Engineer: An arginine sits on a target helix, next to an exposed phenylalanine and a run of hydrophobic side chains. That is our site, on a response regulator of citrate/malate metabolism from Belliella, and we have an 89-residue minibinder for it.

The target, possibly one domain of the protein: MNNINEFEAILLVDDDPVINMLNSKFLRRTGFLHKIWKFESGEEAFNYLSQILEQQKELTNKNPVLVLLDLNMPIYNGWDFLKNFENLNEHIKSHFRIVVLSSSCDGRDIDRANLDKNVHGYIIKPFSIESIDAIEKFFTYS

The starting binder: SNSESDLEKKYEKVLRVGKILVKGLLQEAKKKGKKIDEKEIEKIMKEAERDLRDIVELLFDVESEEQKERVMKKVMKEVKVWLRRYLKQ

This is the structural model for those sequences.
């Protein structure tokens, strides 16, 4: 992947609506053209993903959806999201790509996230222009 | 009180976000090879101000328009001072 616009949409999952707005503004300024969904809880974001099965509509777009996932959220944190995501139907999971976006620089959190087969990268906040470059590199074809 | 503490937390957050916005715009300008002169600083501050107004509207949603504008003026002044110090390093 050479361009972030190859994602059909981006889901911003962070309990802080200011961070969601700030990240959305950086994404738009870098030229992202598609839908950005903002979720203020991991549970709301997870319910969105799980509802695709219940709608009984096939996704016709072959491009994946990027999930920018915060780890530290109250009640339903990013680890809870990842645990429940693992149990989703493989067909649903194949439409999503998860990158962790967290303020945690704890090596244990980084290692744990990097060992999760559904996590494609780990970015430490704040989100920046360099974060866009990092995301594109996580998905570069060889 | 908790209300006064809440307003102070909101202010500090807007200031922090303002610095993040300006720093990101500065990195973008440098990546494009632009010389960071007074004209470029003014451009960066104008772009940051547009985005920061949306943040203030979000955080100060129950406060008056007069209070929101006071916050904007104060934060933009502090962010500009911070930017000039940052550039001298």
């Amino acid at each position: 992947m050479n361009n972030i616009n190859e994602f059909e949409a981006i889901l911003l999952v962070d309990d802080d609506p200011v961070i969601n707005m700030l990240n959305s503004k950086f994404l738009r300024r870098t030229g992202f053209l598609h839908k950005i969904w903002k979720f203020e809880s991991g549970e709301e974001a997870f319910n969105y993903l799980s509802q695709i099965l219940e709608q009984q509509k096939e996704l016709t777009n072959k491009n994946p959806v990027l999930v920018l996932l915060d780890l530290n959220m109250p009640i339903y944190n990013g680890w809870d999201f990842l645990k429940n995501f693992e149990n989703l139907n493989e067909h649903i999971k194949s439409h999503f790509r998860i990158v962790v976006l967290s303020s945690s620089c704890d090596g244990r959190d980084i290692d744990r996230a990097n060992l999760d087969k559904n996590v494609h990268g780990y970015i430490i906040k704040p989100f920046s222009i360099e974060s866009i470059d990092a995301i594109e590199k996580f998905f570069t074809y060889s | 009180s908790n209300s006064e503490s809440d307003l102070e937390k909101k202010y500090e957050k807007v200031l922090r976000v303002g610095k993040i916005l300006v720093k990101g715009l500065l990195q973008e300008a440098k990546k494009k090879g632009k010389k960071i002169d007074e004209k470029e600083i003014e451009k960066i501050m104008k772009e940051a101000e547009r985005d920061l107004r949306d943040i203030v509207e979000l955080l100060f949603d129950v406060e008056s328009e007069e209070q929101k504008e006071r916050v904007m003026k104060k934060v933009m002044k502090e962010v500009k001072v911070w930017l000039r110090r940052y550039l001298k390093q």

Analyst: The structures and outcomes here are computed estimates, and none is measured. The arginine is the target's R29, near its hydrophobic V18, M21, L22 and F26 and its charged K25. The binder meets them with two helices.

Engineer: Would L25M+K31H, in the binder's first helix, be expected to raise or lower binding?

Analyst: Raise it, most likely, so this mutant becomes the baseline. M25 rests against the target's R29, as the leucine does. Position 31 trades a salt bridge with the target's D133 for packing against its I129. Elsewhere, binder E28 reaches target F26, while binder I20 loses target L22 and P126. Neither change can be credited alone.

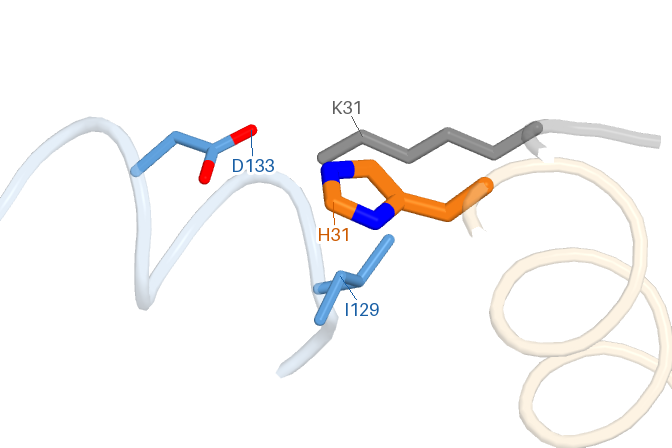
K31H beside the target's I129 and D133, with the old side chain gray, the new one orange and target residues blue. The close-ups each come from a single predicted structure, whose polar contacts are dashed; some don't hold up in repeat predictions, and the text doesn't count them.

Engineer: If we introduce D54N in the second helix, should we expect improvement?

Analyst: No, expect a steep decline. Binder D54 lies against the target's K25 and forms a salt bridge with it. Asparagine has much the same shape without the charge, and no reliable pose emerges, which suggests the charge matters.

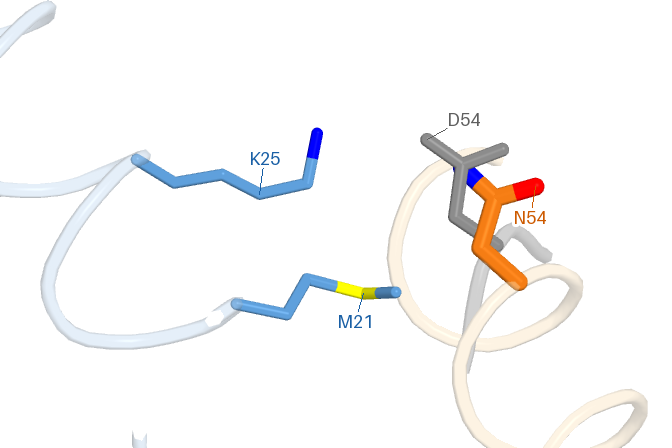
D54N with the target's M21 and K25.

Engineer: Is the binder improved by D54G?

Analyst: It appears not; predicted binding is far worse. Glycine gives up both the packing and the charge pairing with target K25, and only grazes target M21. That too fits a need for an acid, and D54 stays.

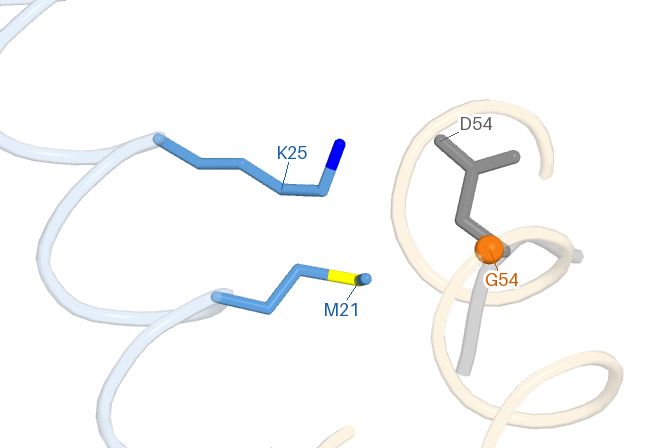
D54G with the target's M21 and K25.

Engineer: Which way would L21Y, in the first helix, move predicted binding?

Analyst: Up, most likely, making it the new baseline. The leucine touches only the target's L22, whereas tyrosine spreads across L22, K25, F26 and R29. Its broad ring probably covers this surface better. Binder H31 also gains a hydrogen bond to target D133, though binder D51 loses a salt bridge with target R29.

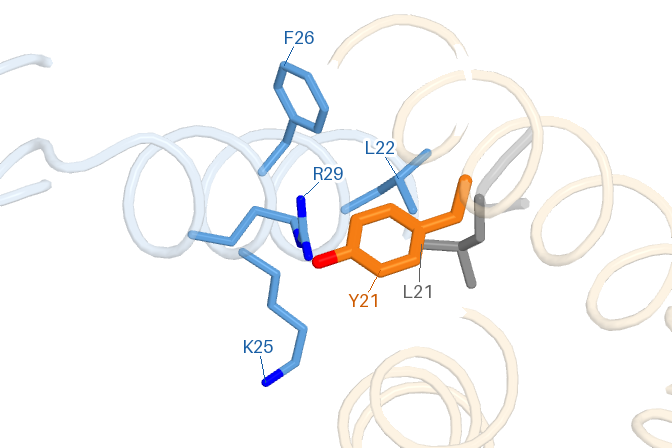
L21Y among the target's L22, K25, F26 and R29.

Engineer: Should we expect a gain from E47D, in the second helix?

Analyst: No, expect no meaningful change. Either acid forms a salt bridge with the target's R29. Binder V17 loses target L22 and binder Y21 loses target R29, at no evident cost. The baseline keeps E47.

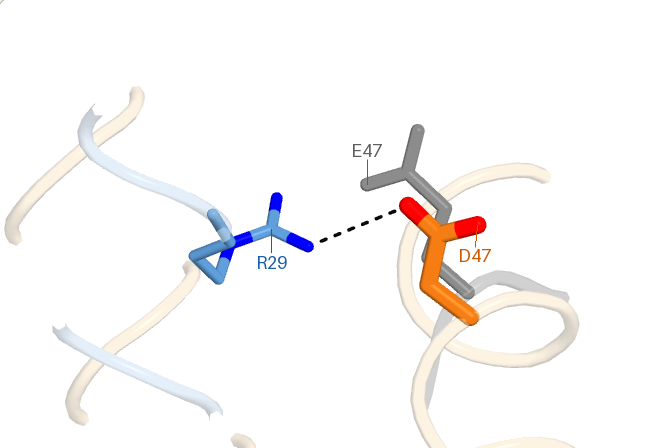
E47D beside the target's R29.

Engineer: Is the binder improved by G24I+D51Y+L58V?

Analyst: It appears not; predicted binding falls sharply, with no dependable pose. In the baseline, binder G24 skims target F26, binder D51 lies against target K25, and binder L58 covers target P17, V18 and M21. Added bulk at 24 or 51 could crowd the interface, or valine could be too short. We can't tell which, and none is kept.

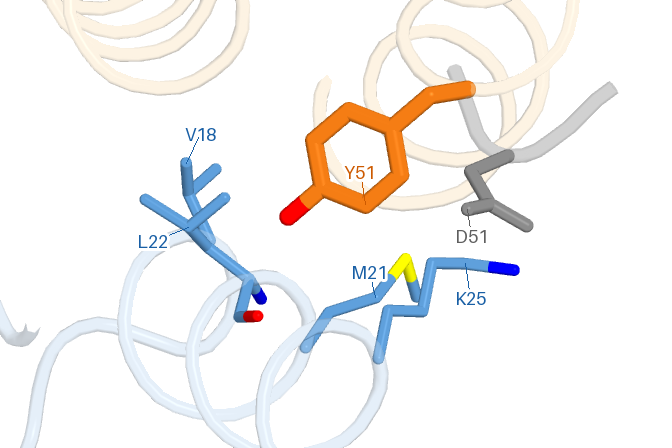
D51Y with the target's V18, M21, L22 and K25.

Engineer: Would K9R be expected to raise or lower binding?

Analyst: Neither; it would likely leave predicted binding unchanged. This first-helix position makes no lasting contact with the target as lysine or arginine, so the baseline stands.

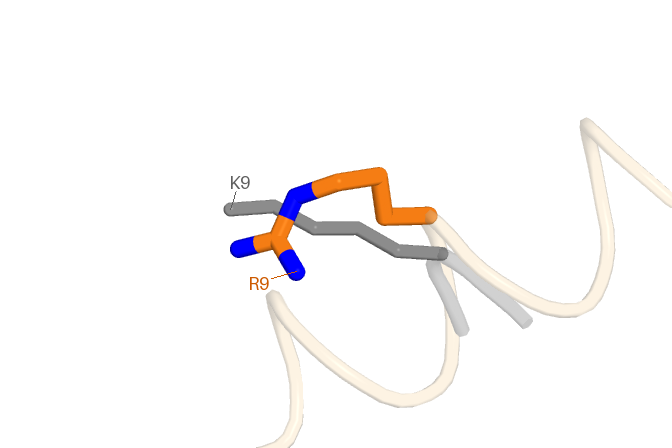
K9R, with no target residue near enough to draw.

Engineer: If we introduce S5A+I20T+E28L, all in the first helix, should we expect improvement?

Analyst: Yes, improvement is expected, and all three carry forward. Position 5 stays clear of the target, and threonine at 20 keeps the contact with its P126. Position 28 gives up a salt bridge with the target's R29 but, as leucine, nestles among F26, R29, T30 and I129. Binder D51 regains its salt bridge with that arginine, and binder E47 adds packing and a backbone hydrogen bond to it, while binder Y21 leaves target K25 and R29. The leucine's hydrophobic fit is a plausible cause, but it isn't isolated.

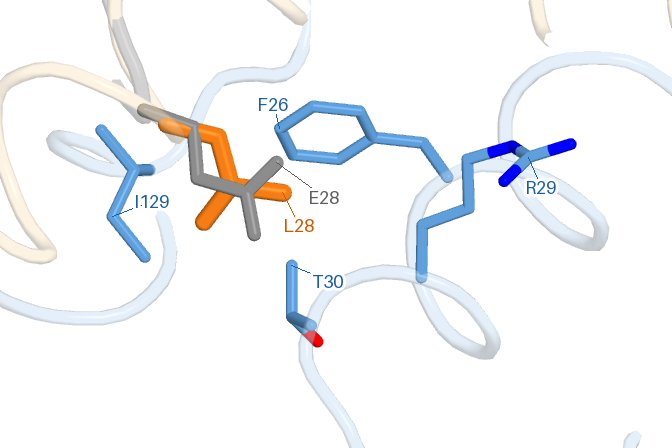
E28L among the target's F26, R29, T30 and I129.

Engineer: Is this baseline improved by E47D?

Analyst: It appears not; the prediction hardly moves. Aspartate keeps the salt bridge, packing and backbone hydrogen bond with target R29. Either length of acid seems to serve, and E47 remains.

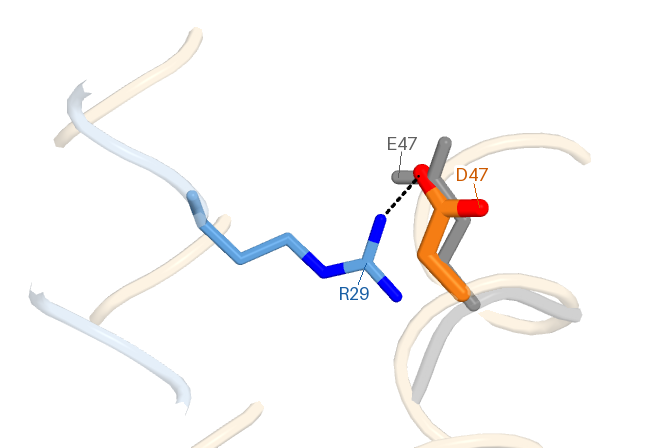
E47D with the target's R29.

Engineer: Would G24W+L28Q+D54Y be expected to raise or lower binding?

Analyst: Lower it greatly, by the prediction, and no trustworthy pose appears. Tryptophan adds bulk where glycine sits close to target F26, glutamine makes the hydrophobic contact at 28 polar, and tyrosine removes the acid facing target K25. That last loss might be enough, given the earlier mutants at 54. We keep the baseline.

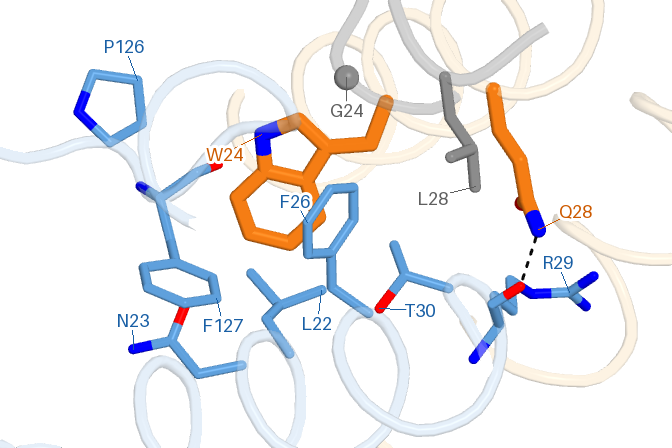
L28Q+G24W with the target's L22, N23, F26, R29, T30, P126 and F127.

Engineer: Should we expect Y21R to improve the binder?

Analyst: No, expect a large decline. Tyrosine lies on the target's L22 and F26. Arginine keeps F26 and reaches K25, but leaves L22 and brings a positive charge close to R29. Binder E47 also loses its backbone hydrogen bond to that residue. Repulsion and poorer hydrophobic cover are the likely reasons, so Y21 stays.

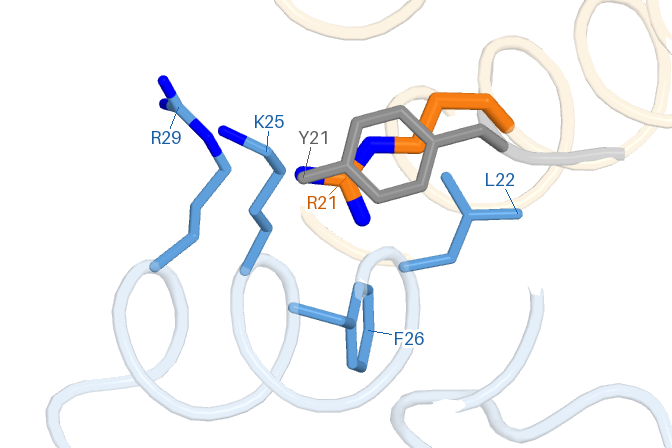
Y21R among the target's L22, K25, F26 and R29.

Engineer: Is the binder improved by R50T, in the second helix?

Analyst: It appears not; predicted binding is about the same. Binder R50 also puts a like charge near target R29, and threonine removes it while scarcely reaching that residue. The contacts don't explain why this brings no gain. R50 is retained.

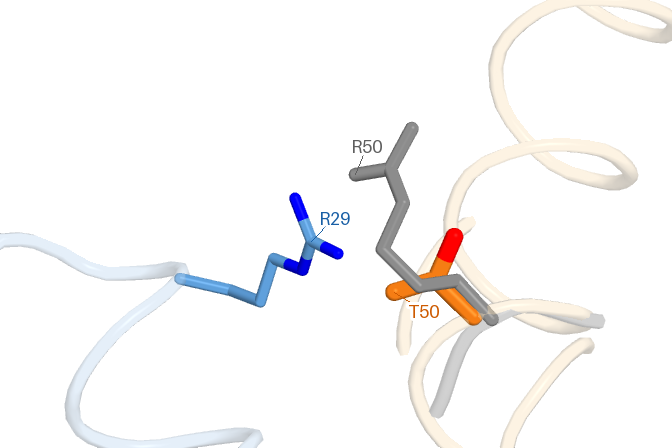
R50T beside the target's R29.

Engineer: Which way would H31F+D54W+L59F move predicted binding?

Analyst: Far down, most likely, with no credible pose. Phenylalanine cannot make binder H31's hydrogen bond to target D133, tryptophan cannot pair with target K25, and a larger ring replaces binder L59 against target V18. Losing the acid at 54 is again a suspect, though the others may contribute. The baseline holds.

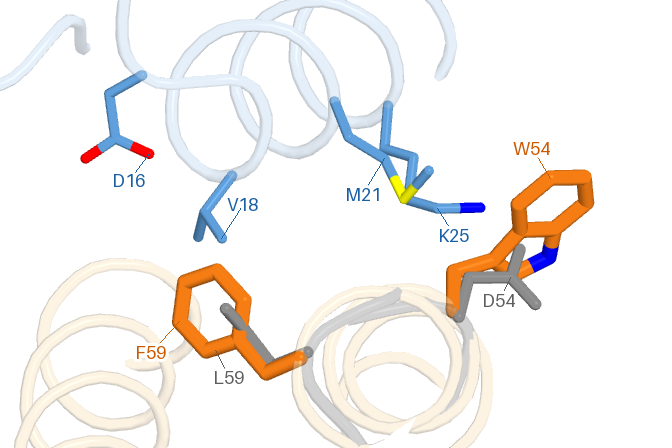
D54W+L59F, with the mutant laid onto the baseline's pose, near the target's D16, V18, M21 and K25.

Engineer: If we introduce K13H+K32E+L58R, should we expect improvement?

Analyst: No, expect a marked decline, so none carries forward. Position 13 still touches target V18, but its salt bridge with target D16 becomes a hydrogen bond. Position 32 loses a faint contact with target R29. Arginine at 58 keeps the target's P17 and M21 and finds a salt bridge with its E40, but loses V18. A charge on that hydrophobic patch may be costly, though the changes aren't separated.

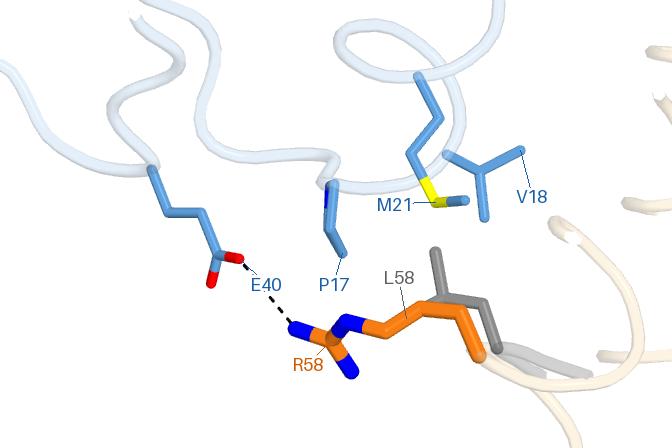
L58R with the target's P17, V18, M21 and E40.

Engineer: Is the binder improved by M25Y+L58V?

Analyst: It appears not; predicted binding is much worse. Tyrosine at 25 adds target F26 to its contact with R29, but binder Y21 loses that phenylalanine, so the rings may compete. Valine at 58 keeps only target M21, letting go of P17 and V18. Either change could be responsible, and both are dropped.

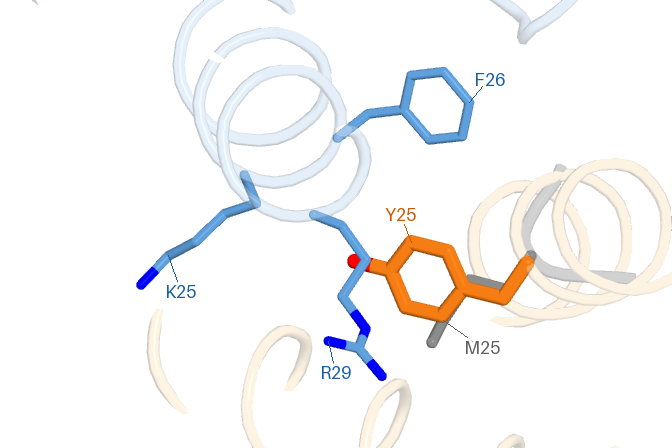
M25Y beside the target's K25, F26 and R29.

Engineer: Would E47K+I55M, in the second helix, be expected to raise or lower binding?

Analyst: Lower it substantially, most likely, and the binder adopts a different pose. Position 47 leaves the target's R29 and, as lysine, pairs with its E130. Position 55 goes from covering the target's V18, M21 and L22 to touching only L22. The charge reversal may drive the move, but methionine could share in it. The baseline is unchanged.

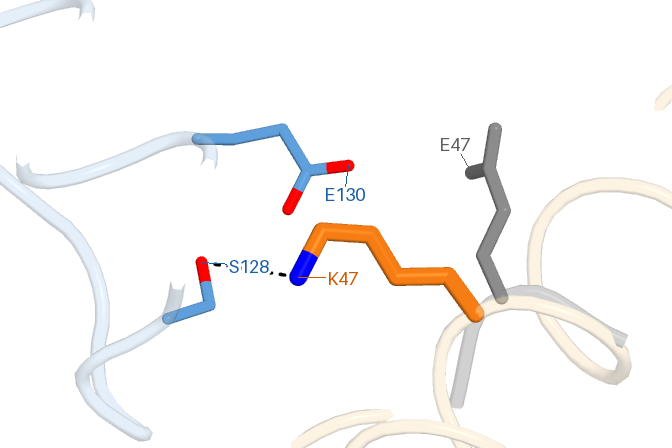
E47K, with the old binder laid onto the new pose, near the target's S128 and E130.

Engineer: Which design comes out best overall?

Analyst: The one carrying S5A+I20T+L21Y+L25M+E28L+K31H. It is predicted to bind far better than the start, with a confidently modelled interface.

Its sequence: SNSEADLEKKYEKVLRVGKTYVKGMLQLAKHKGKKIDEKEIEKIMKEAERDLRDIVELLFDVESEEQKERVMKKVMKEVKVWLRRYLKQ

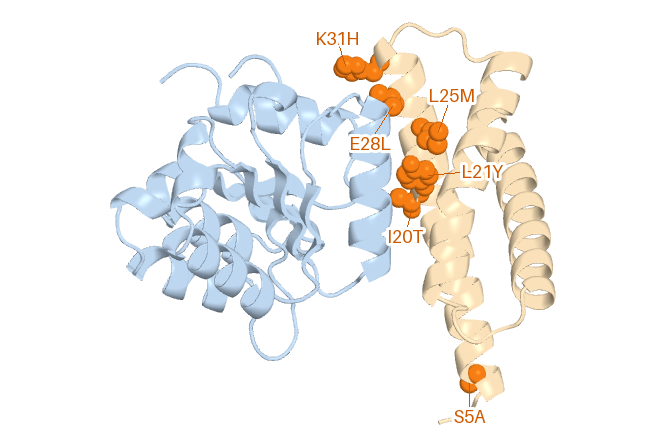
The whole final complex, with the target pale blue, the binder pale orange and side chains that differ from the start as orange spheres.

Engineer: So what does this target want from a binder?

Analyst: The predictions favor hydrophobic cover flanked by acids. The clearest preferences, from single changes, are aspartate at binder position 54, facing target K25, and tyrosine at 21, over target L22 and F26. Either acid serves at 47, facing target R29, which also pairs with binder D51.

The support elsewhere is less direct. Binder L28 fits between the target's F26 and I129, and binder M25 rests on its R29. The binder's V17, I55, L58 and L59 cover the patch formed by the target's P17, V18, M21 and L22. At the edges, binder K13 pairs with target D16, and binder H31 hydrogen-bonds to target D133. Binder positions 9 and 50 tolerate the changes tried.

The predictions argue against removing the acid at 54 or putting arginine at 21. With less certainty, since these come with other changes, they also disfavor bulk at 24, tyrosine at 25, lysine at 47, and a shorter or charged side chain at 58.